Side-chain replacements in a minibinder against a Bacillota NUDIX protein

The target is a NUDIX domain-containing protein from Bacillota.

Target sequence: MLDKKITDSFVFRQGEPQYISRISRYGARGILLNAKKQVALMYMRNKGLYKLPGGGIDENETKEEAFTREVKEETGYHCHIISYLGSIEEHKLEKNFLHISYCFLAETVGKKGSLHLTKKEKSLGFKHQWFSIDEAIKMMEKSISSCNQYGMLFTLTRDKTILEYYKEEMDRDGDIA

Starting binder sequence: GLSPEKRRLIESLLREFFEEYGLDEEQKDKVATLMDILKFRLKGMNDEELREFVREHVEAVARGDFDIDDLLF

The predicted pose of the binder on its target:
Amino acid sequence: MLDKKITDSFVFRQGEPQYISRISRYGARGILLNAKKQVALMYMRNKGLYKLPGGGIDENETKEEAFTREVKEETGYHCHIISYLGSIEEHKLEKNFLHISYCFLAETVGKKGSLHLTKKEKSLGFKHQWFSIDEAIKMMEKSISSCNQYGMLFTLTRDKTILEYYKEEMDRDGDIA
Amino acid sequence: GLSPEKRRLIESLLREFFEEYGLDEEQKDKVATLMDILKFRLKGMNDEELREFVREHVEAVARGDFDIDDLLF
Repeated sequence: MLDKKITDSFVFRQGEPQYISRISRYGARGILLNAKKQVALMYMRNKGLYKLPGGGIDENETKEEAFTREVKEETGYHCHIISYLGSIEEHKLEKNFLHISYCFLAETVGKKGSLHLTKKEKSLGFKHQWFSIDEAIKMMEKSISSCNQYGMLFTLTRDKTILEYYKEEMDRDGDIA
Repeated sequence: GLSPEKRRLIESLLREFFEEYGLDEEQKDKVATLMDILKFRLKGMNDEELREFVREHVEAVARGDFDIDDLLF
């Protein structure tokens, strides 16, 4: 099960890990598969960067409800959660900000509907695209190498970590056969 | 979630500090987004802590010292 603590030292490859004790935000995100078993990434046109679908958990909803809601808003698809992958912590020391992400594996259900992007997501030009798992990881590597923004580097590193975890689970399941 | 009383207090504090620091509409939108991001932390605060927390964040946005993207995604 995924259980990862991402720190400044992990993201910037220097120093010792430092942790934040007080949680600032909870989010839900993950791997959304289409019928061809391709993974969705959200392209942020105005940044030229990719991220997994997801967002913050709203009041009076479960983490599962938050994930399915974010998928619907950002991609237009209803989805079925296949499994809970685990959690990731982002310890953003410079911002004294601890973000907990609950991570899911899901598949699309039915046809694409209308989107409900936030004002910020519209301004960034959010648009989902489909990739094989290997291509998705490569897109995250390219996004990280081109990014100089502190918090975005955490987002990109977190999402690459989730994709790598899923790939390792796929490879282990194939080896069991 | 936040209690109705705490929501009303936050809204009142935002109005007060928006005027005090002279925020434009874009800056007000940034503060609203930031309060939504941090709602879990707001829930645990007493009124005095809440007032200082809201003021600090409104002031930071007003100064241009804040990149919302550091916390948003």

All structures and binding outcomes here are computed predictions, with no affinity measurements behind them.

The binder mutant Leu71Gly + Phe73Leu is predicted to bind much more weakly than the starting design. Originally, Leu71 rests against target Lys95 and Phe97, while the terminal Phe73 nestles among target Lys51, Leu124, Phe126, Met152 and Thr155. The mutant cannot be placed reliably, plausibly because both replacements remove nonpolar surface from the C-terminal loop.

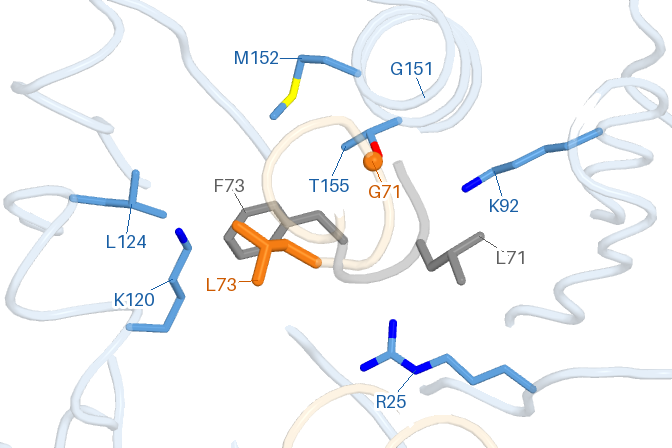
Leu71Gly + Phe73Leu near target Arg25, Leu124 and Met152, with old side chains gray, new ones orange and target residues blue. In every panel, a dashed line is a polar contact in that particular model; the description keeps to bonds found in a majority of the models.

Arg7Tyr + Ile37Asp + Asp67Glu + Leu71Val is predicted to destabilize the complex greatly, leaving its geometry uncertain. Arg7 can no longer form its salt bridge with target Glu59, and a carboxylate replaces the helical Ile37, which lay against target Arg25 and Phe97. Either could be costly, but their effects are not separated from the loop changes.

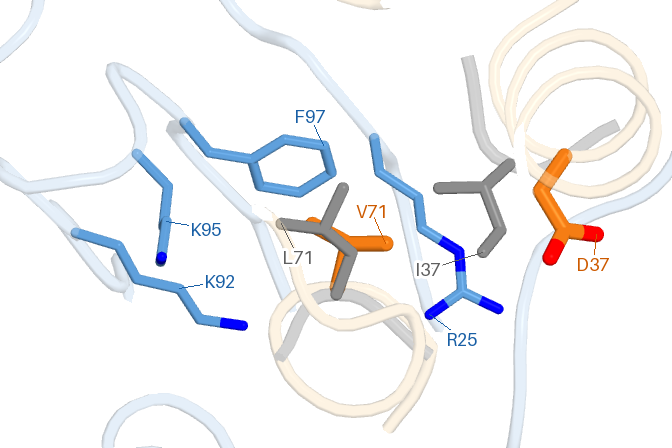
Ile37Asp and Leu71Val beside target Arg25, Lys95 and Phe97.

With Arg7Tyr + Arg41Ser + Asp70Ile + Leu71Phe, predicted binding is much weaker. No dependable binding mode emerges. Asp70 had paired with target Lys95 and hydrogen-bonded to the backbone of target Gly151. An isoleucine side chain can do neither, which may contribute, although no single replacement can be blamed.

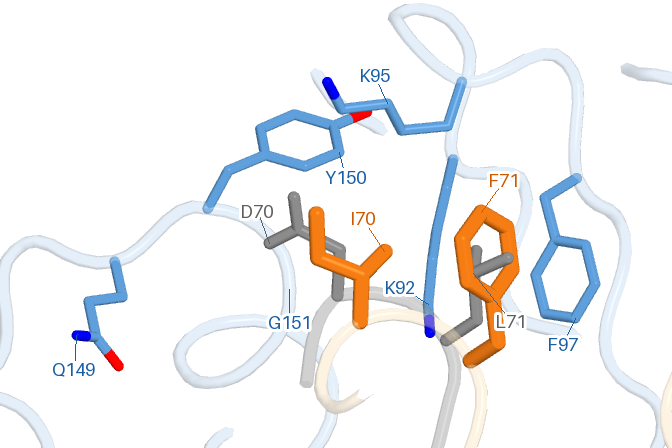
Asp70Ile and Leu71Phe near target Lys95, Phe97 and Gly151.

Asp69Asn is predicted to bind more weakly. The loop aspartate forms salt bridges with target Lys47 and Lys120, whereas asparagine only grazes Lys47, Gly151 and Met152. A separate bridge from binder Asp29 to target Lys119 also disappears. Since the two side chains are similar in size, the negative charge probably matters here.

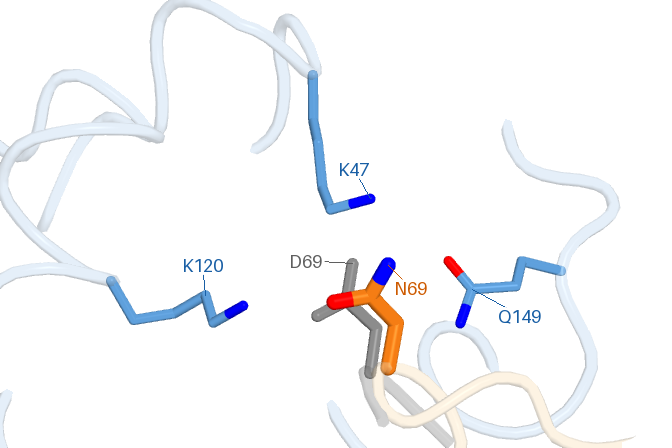
Asp69Asn beside target Lys47, Lys120 and Gln149.

Predicted binding is far weaker for Ile37Thr + Leu71Ala, which finds no well-defined position on the target. Both original residues touch target Phe97, one from the second helix and one from the loop. Smaller side chains probably leave that ring poorly covered.

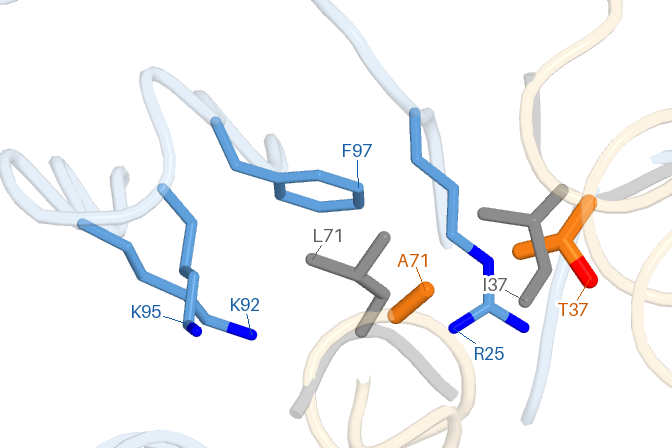
Ile37Thr and Leu71Ala around target Arg25, Lys95 and Phe97.

Leu38Phe + Arg41Met + Asp70Tyr + Leu71Glu is predicted to destabilize the complex severely. The mutant's placement is unresolved, but it removes the acid that paired with target Lys95 and introduces one where leucine met target Phe97. Both changes look chemically unfavorable, though neither is tested alone.

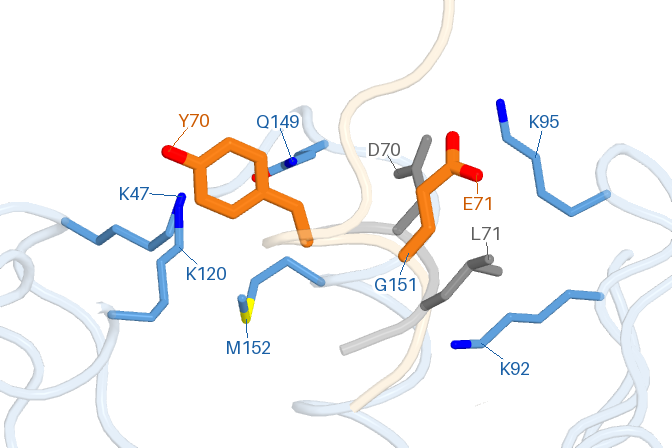
Asp70Tyr and Leu71Glu, overlaid on the earlier design's pose, near target Lys92, Lys95 and Gly151.

Leu2Phe + Phe73Met is predicted to bind much more weakly, without a trustworthy model of the complex. Leu2 had hydrogen-bonded to target Glu59 through its backbone, which phenylalanine could also do. Suspicion therefore falls on position 73, where flexible methionine, like leucine earlier, may fill the pocket less well than a flat ring.

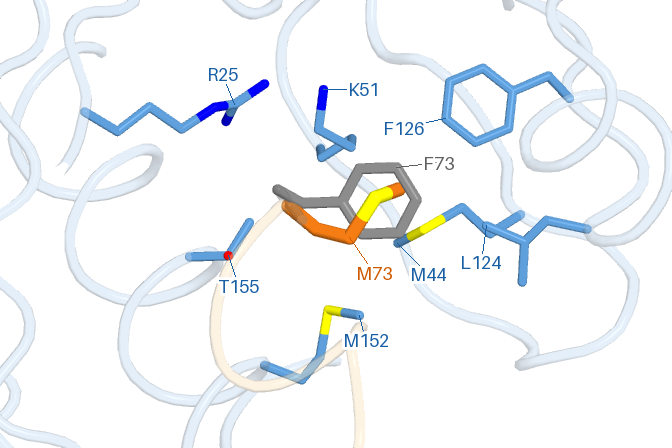
Phe73Met among target Met44, Leu124, Phe126 and Met152.

Leu71Tyr is predicted to bind more tightly and becomes the working design. Tyrosine retains the backbone hydrogen bond to target Arg25 and the contacts with Lys95 and Phe97, perhaps covering them better with its broad ring. Binder Asp70 gains a hydrogen bond to target Gln149 but loses packing against Gly151, and binder Asp69 gives up its bridge to Lys120. The earlier phenylalanine came with other replacements, so the value of the hydroxyl is unknown.

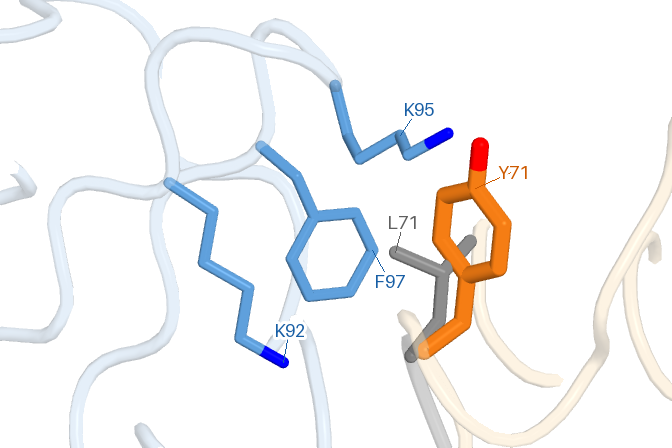
Leu71Tyr beside target Lys92, Lys95 and Phe97.

Arg41Met leaves predicted binding essentially unchanged and is not kept. In the working design, this helical arginine lies against the like-charged target Arg22 and hydrogen-bonds to the backbone of target Asn96. Methionine contacts Arg22 and Ser24, and its own backbone hydrogen-bonds to Arg22. Relief of repulsion may offset the lost bond.

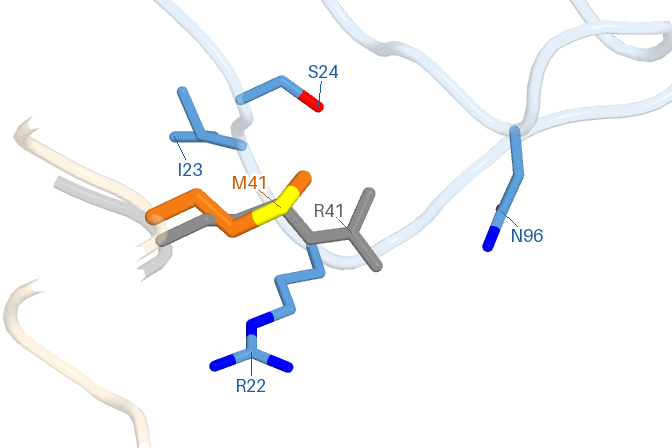
Arg41Met near target Arg22, Ser24 and Asn96.

For Lys39Glu + Phe40Lys + Asp67Glu + Asp70Glu, predicted binding is much weaker, and no convincing complex is obtained. The mutant reverses the charge that paired with target Asp58 and removes the ring lying on target Tyr26. It also lengthens both acids that hydrogen-bonded to target Gln149. Any of these changes could contribute.

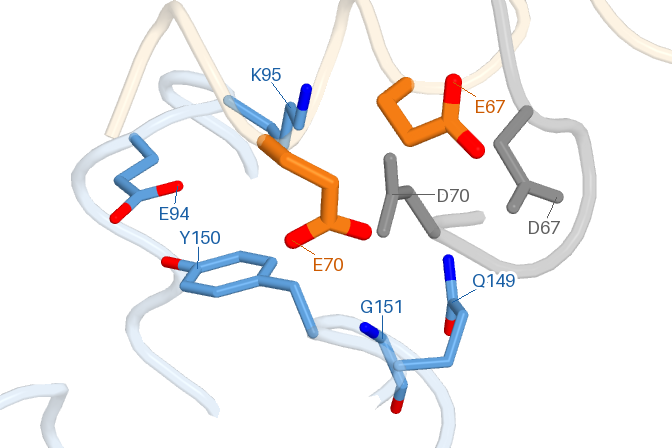
Asp67Glu and Asp70Glu, superimposed on the earlier design's pose, near target Lys95, Gln149 and Gly151.

Leu2Asn + Arg41Gln + Asp69Ala + Asp70Glu is predicted to bind far more weakly. Ala69 cannot bridge to target Lys47. Glu70 keeps the bonds to target Lys92 and Gly151 but loses Lys95 and Gln149, suggesting that length matters as well as charge. Asn2 scarcely reaches target Glu59, and binder Ile37 loses contact with Phe97. New contacts, including Gln41 with target Ser24, do not compensate.

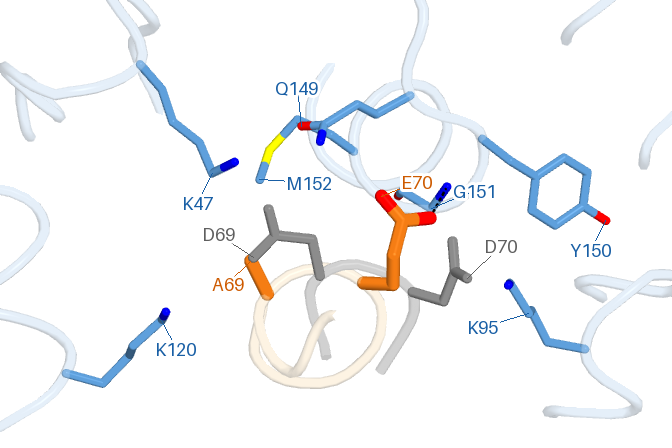
Asp69Ala and Asp70Glu near target Lys47, Lys95 and Gln149.

Leu38Met + Leu72Arg is predicted to stabilize the complex, and both replacements enter the working design. Met38 preserves the contact with target Phe97 and also reaches Ser24, to which binder Arg41 now hydrogen-bonds. Arg72 keeps the backbone bond to target Arg25 but trades packing on Lys120 for proximity to the like-charged Lys47. The contacts hint at a gain around the helix but do not explain any benefit from arginine.

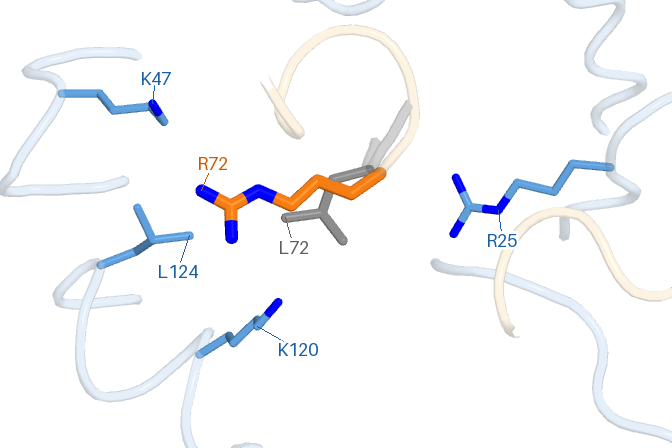
Leu72Arg near target Arg25, Lys47 and Lys120.

Predicted binding is weaker with Met38Phe + Phe40Arg. Phe38 still touches target Phe97 but no longer Ser24, while Arg40 remains against target Tyr26. A rigid ring may fit position 38 poorly, or a charge may be unwelcome at position 40; this pair cannot distinguish the two.

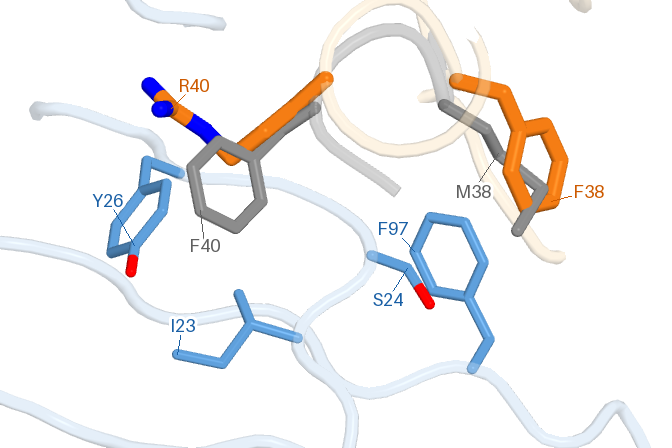
Met38Phe and Phe40Arg near target Ser24, Tyr26 and Phe97.

Gly1Ser + Phe40Val + Gly44Glu + Val61Ala is predicted to bind more tightly, and the working design takes up the whole set. Binder Glu44 forms a salt bridge with target Arg22, where glycine made no lasting contact. Ser1 sits closer against target Glu59, Val40 maintains contact with Tyr26, and position 61 stays outside the interface. Binder Lys39 loses its bridge to target Asp58. The new charge pair is a plausible source of the gain, but is not isolated.

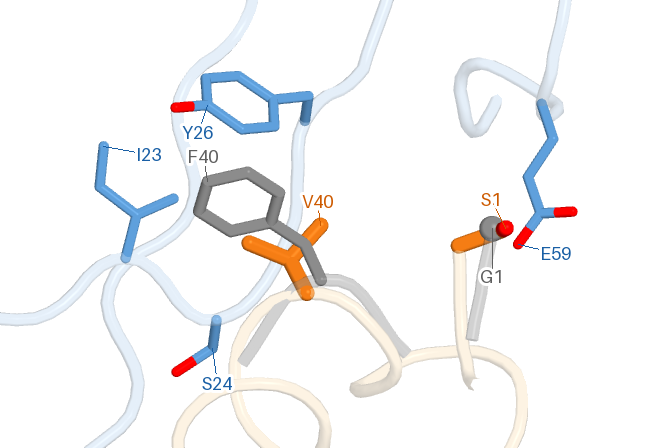
Gly1Ser and Phe40Val with target Ser24, Tyr26 and Glu59.

Met38Lys is predicted to destabilize the complex. Lysine still lies against target Phe97, but binder Arg41 exchanges its hydrogen bond to target Ser24 for packing on Ile23 and Ser24. A charged group probably suits this aromatic patch less well than methionine's nonpolar chain.

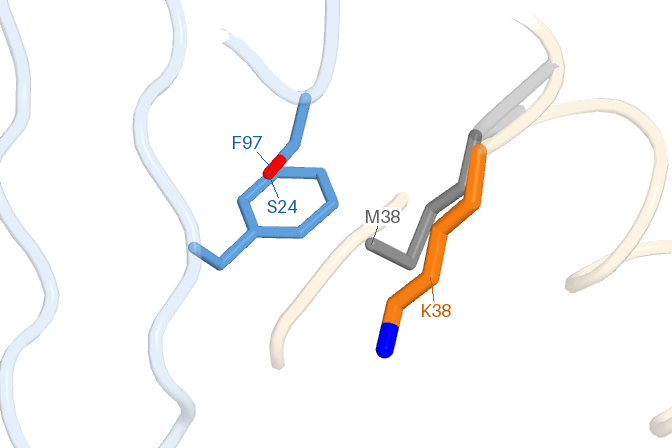
Met38Lys beside target Ser24 and Phe97.

With Lys39Asn + Asp69Ala, predicted binding is weaker. Asn39 loses the contact that lysine made with target Glu59, and Ala69 rests on target Met152 instead of bridging to Lys47. Binder Arg72 no longer sits near Lys47, but this is not enough to compensate. The result agrees with Asp69Asn, although position 39 may share the cost.

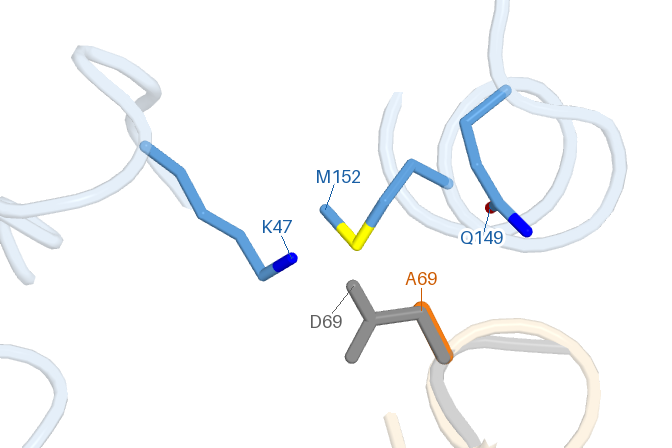
Asp69Ala near target Lys47, Gln149 and Met152.

The best design overall carries Gly1Ser + Leu38Met + Phe40Val + Gly44Glu + Val61Ala + Leu71Tyr + Leu72Arg. It is predicted to bind much more tightly than the starting design, with a confidently modelled interface.

Final binder sequence: SLSPEKRRLIESLLREFFEEYGLDEEQKDKVATLMDIMKVRLKEMNDEELREFVREHVEAAARGDFDIDDYRF

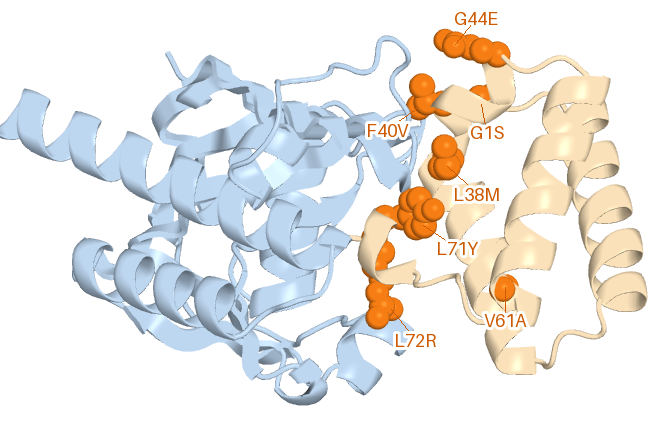
The whole final complex, with the target pale blue, the binder pale orange and side chains that differ from the start as orange spheres.

The predictions favor a binder whose C-terminal loop combines short acids with aromatic side chains. Asp69 pairs with target Lys47, Asp70 with Lys95, and Asp67 and Asp70 hydrogen-bond to Gln149. Tyr71 covers target Lys95 and Phe97, the backbone at positions 71 and 72 bonds to Arg25, and Phe73 fills the pocket around Leu124, Phe126 and Met152. On the second helix, they favor nonpolar Ile37 and Met38 against target Phe97, and the best design places an acid at position 44 opposite Arg22. Position 40 accepts valine, and position 41 either arginine or methionine.

The clearest changes to avoid are neutralizing Asp69 and placing lysine at position 38. Replacing Asp70 or Phe73, shrinking position 71 and making position 37 polar also accompany much weaker predicted binding, although that evidence comes only from combined replacements.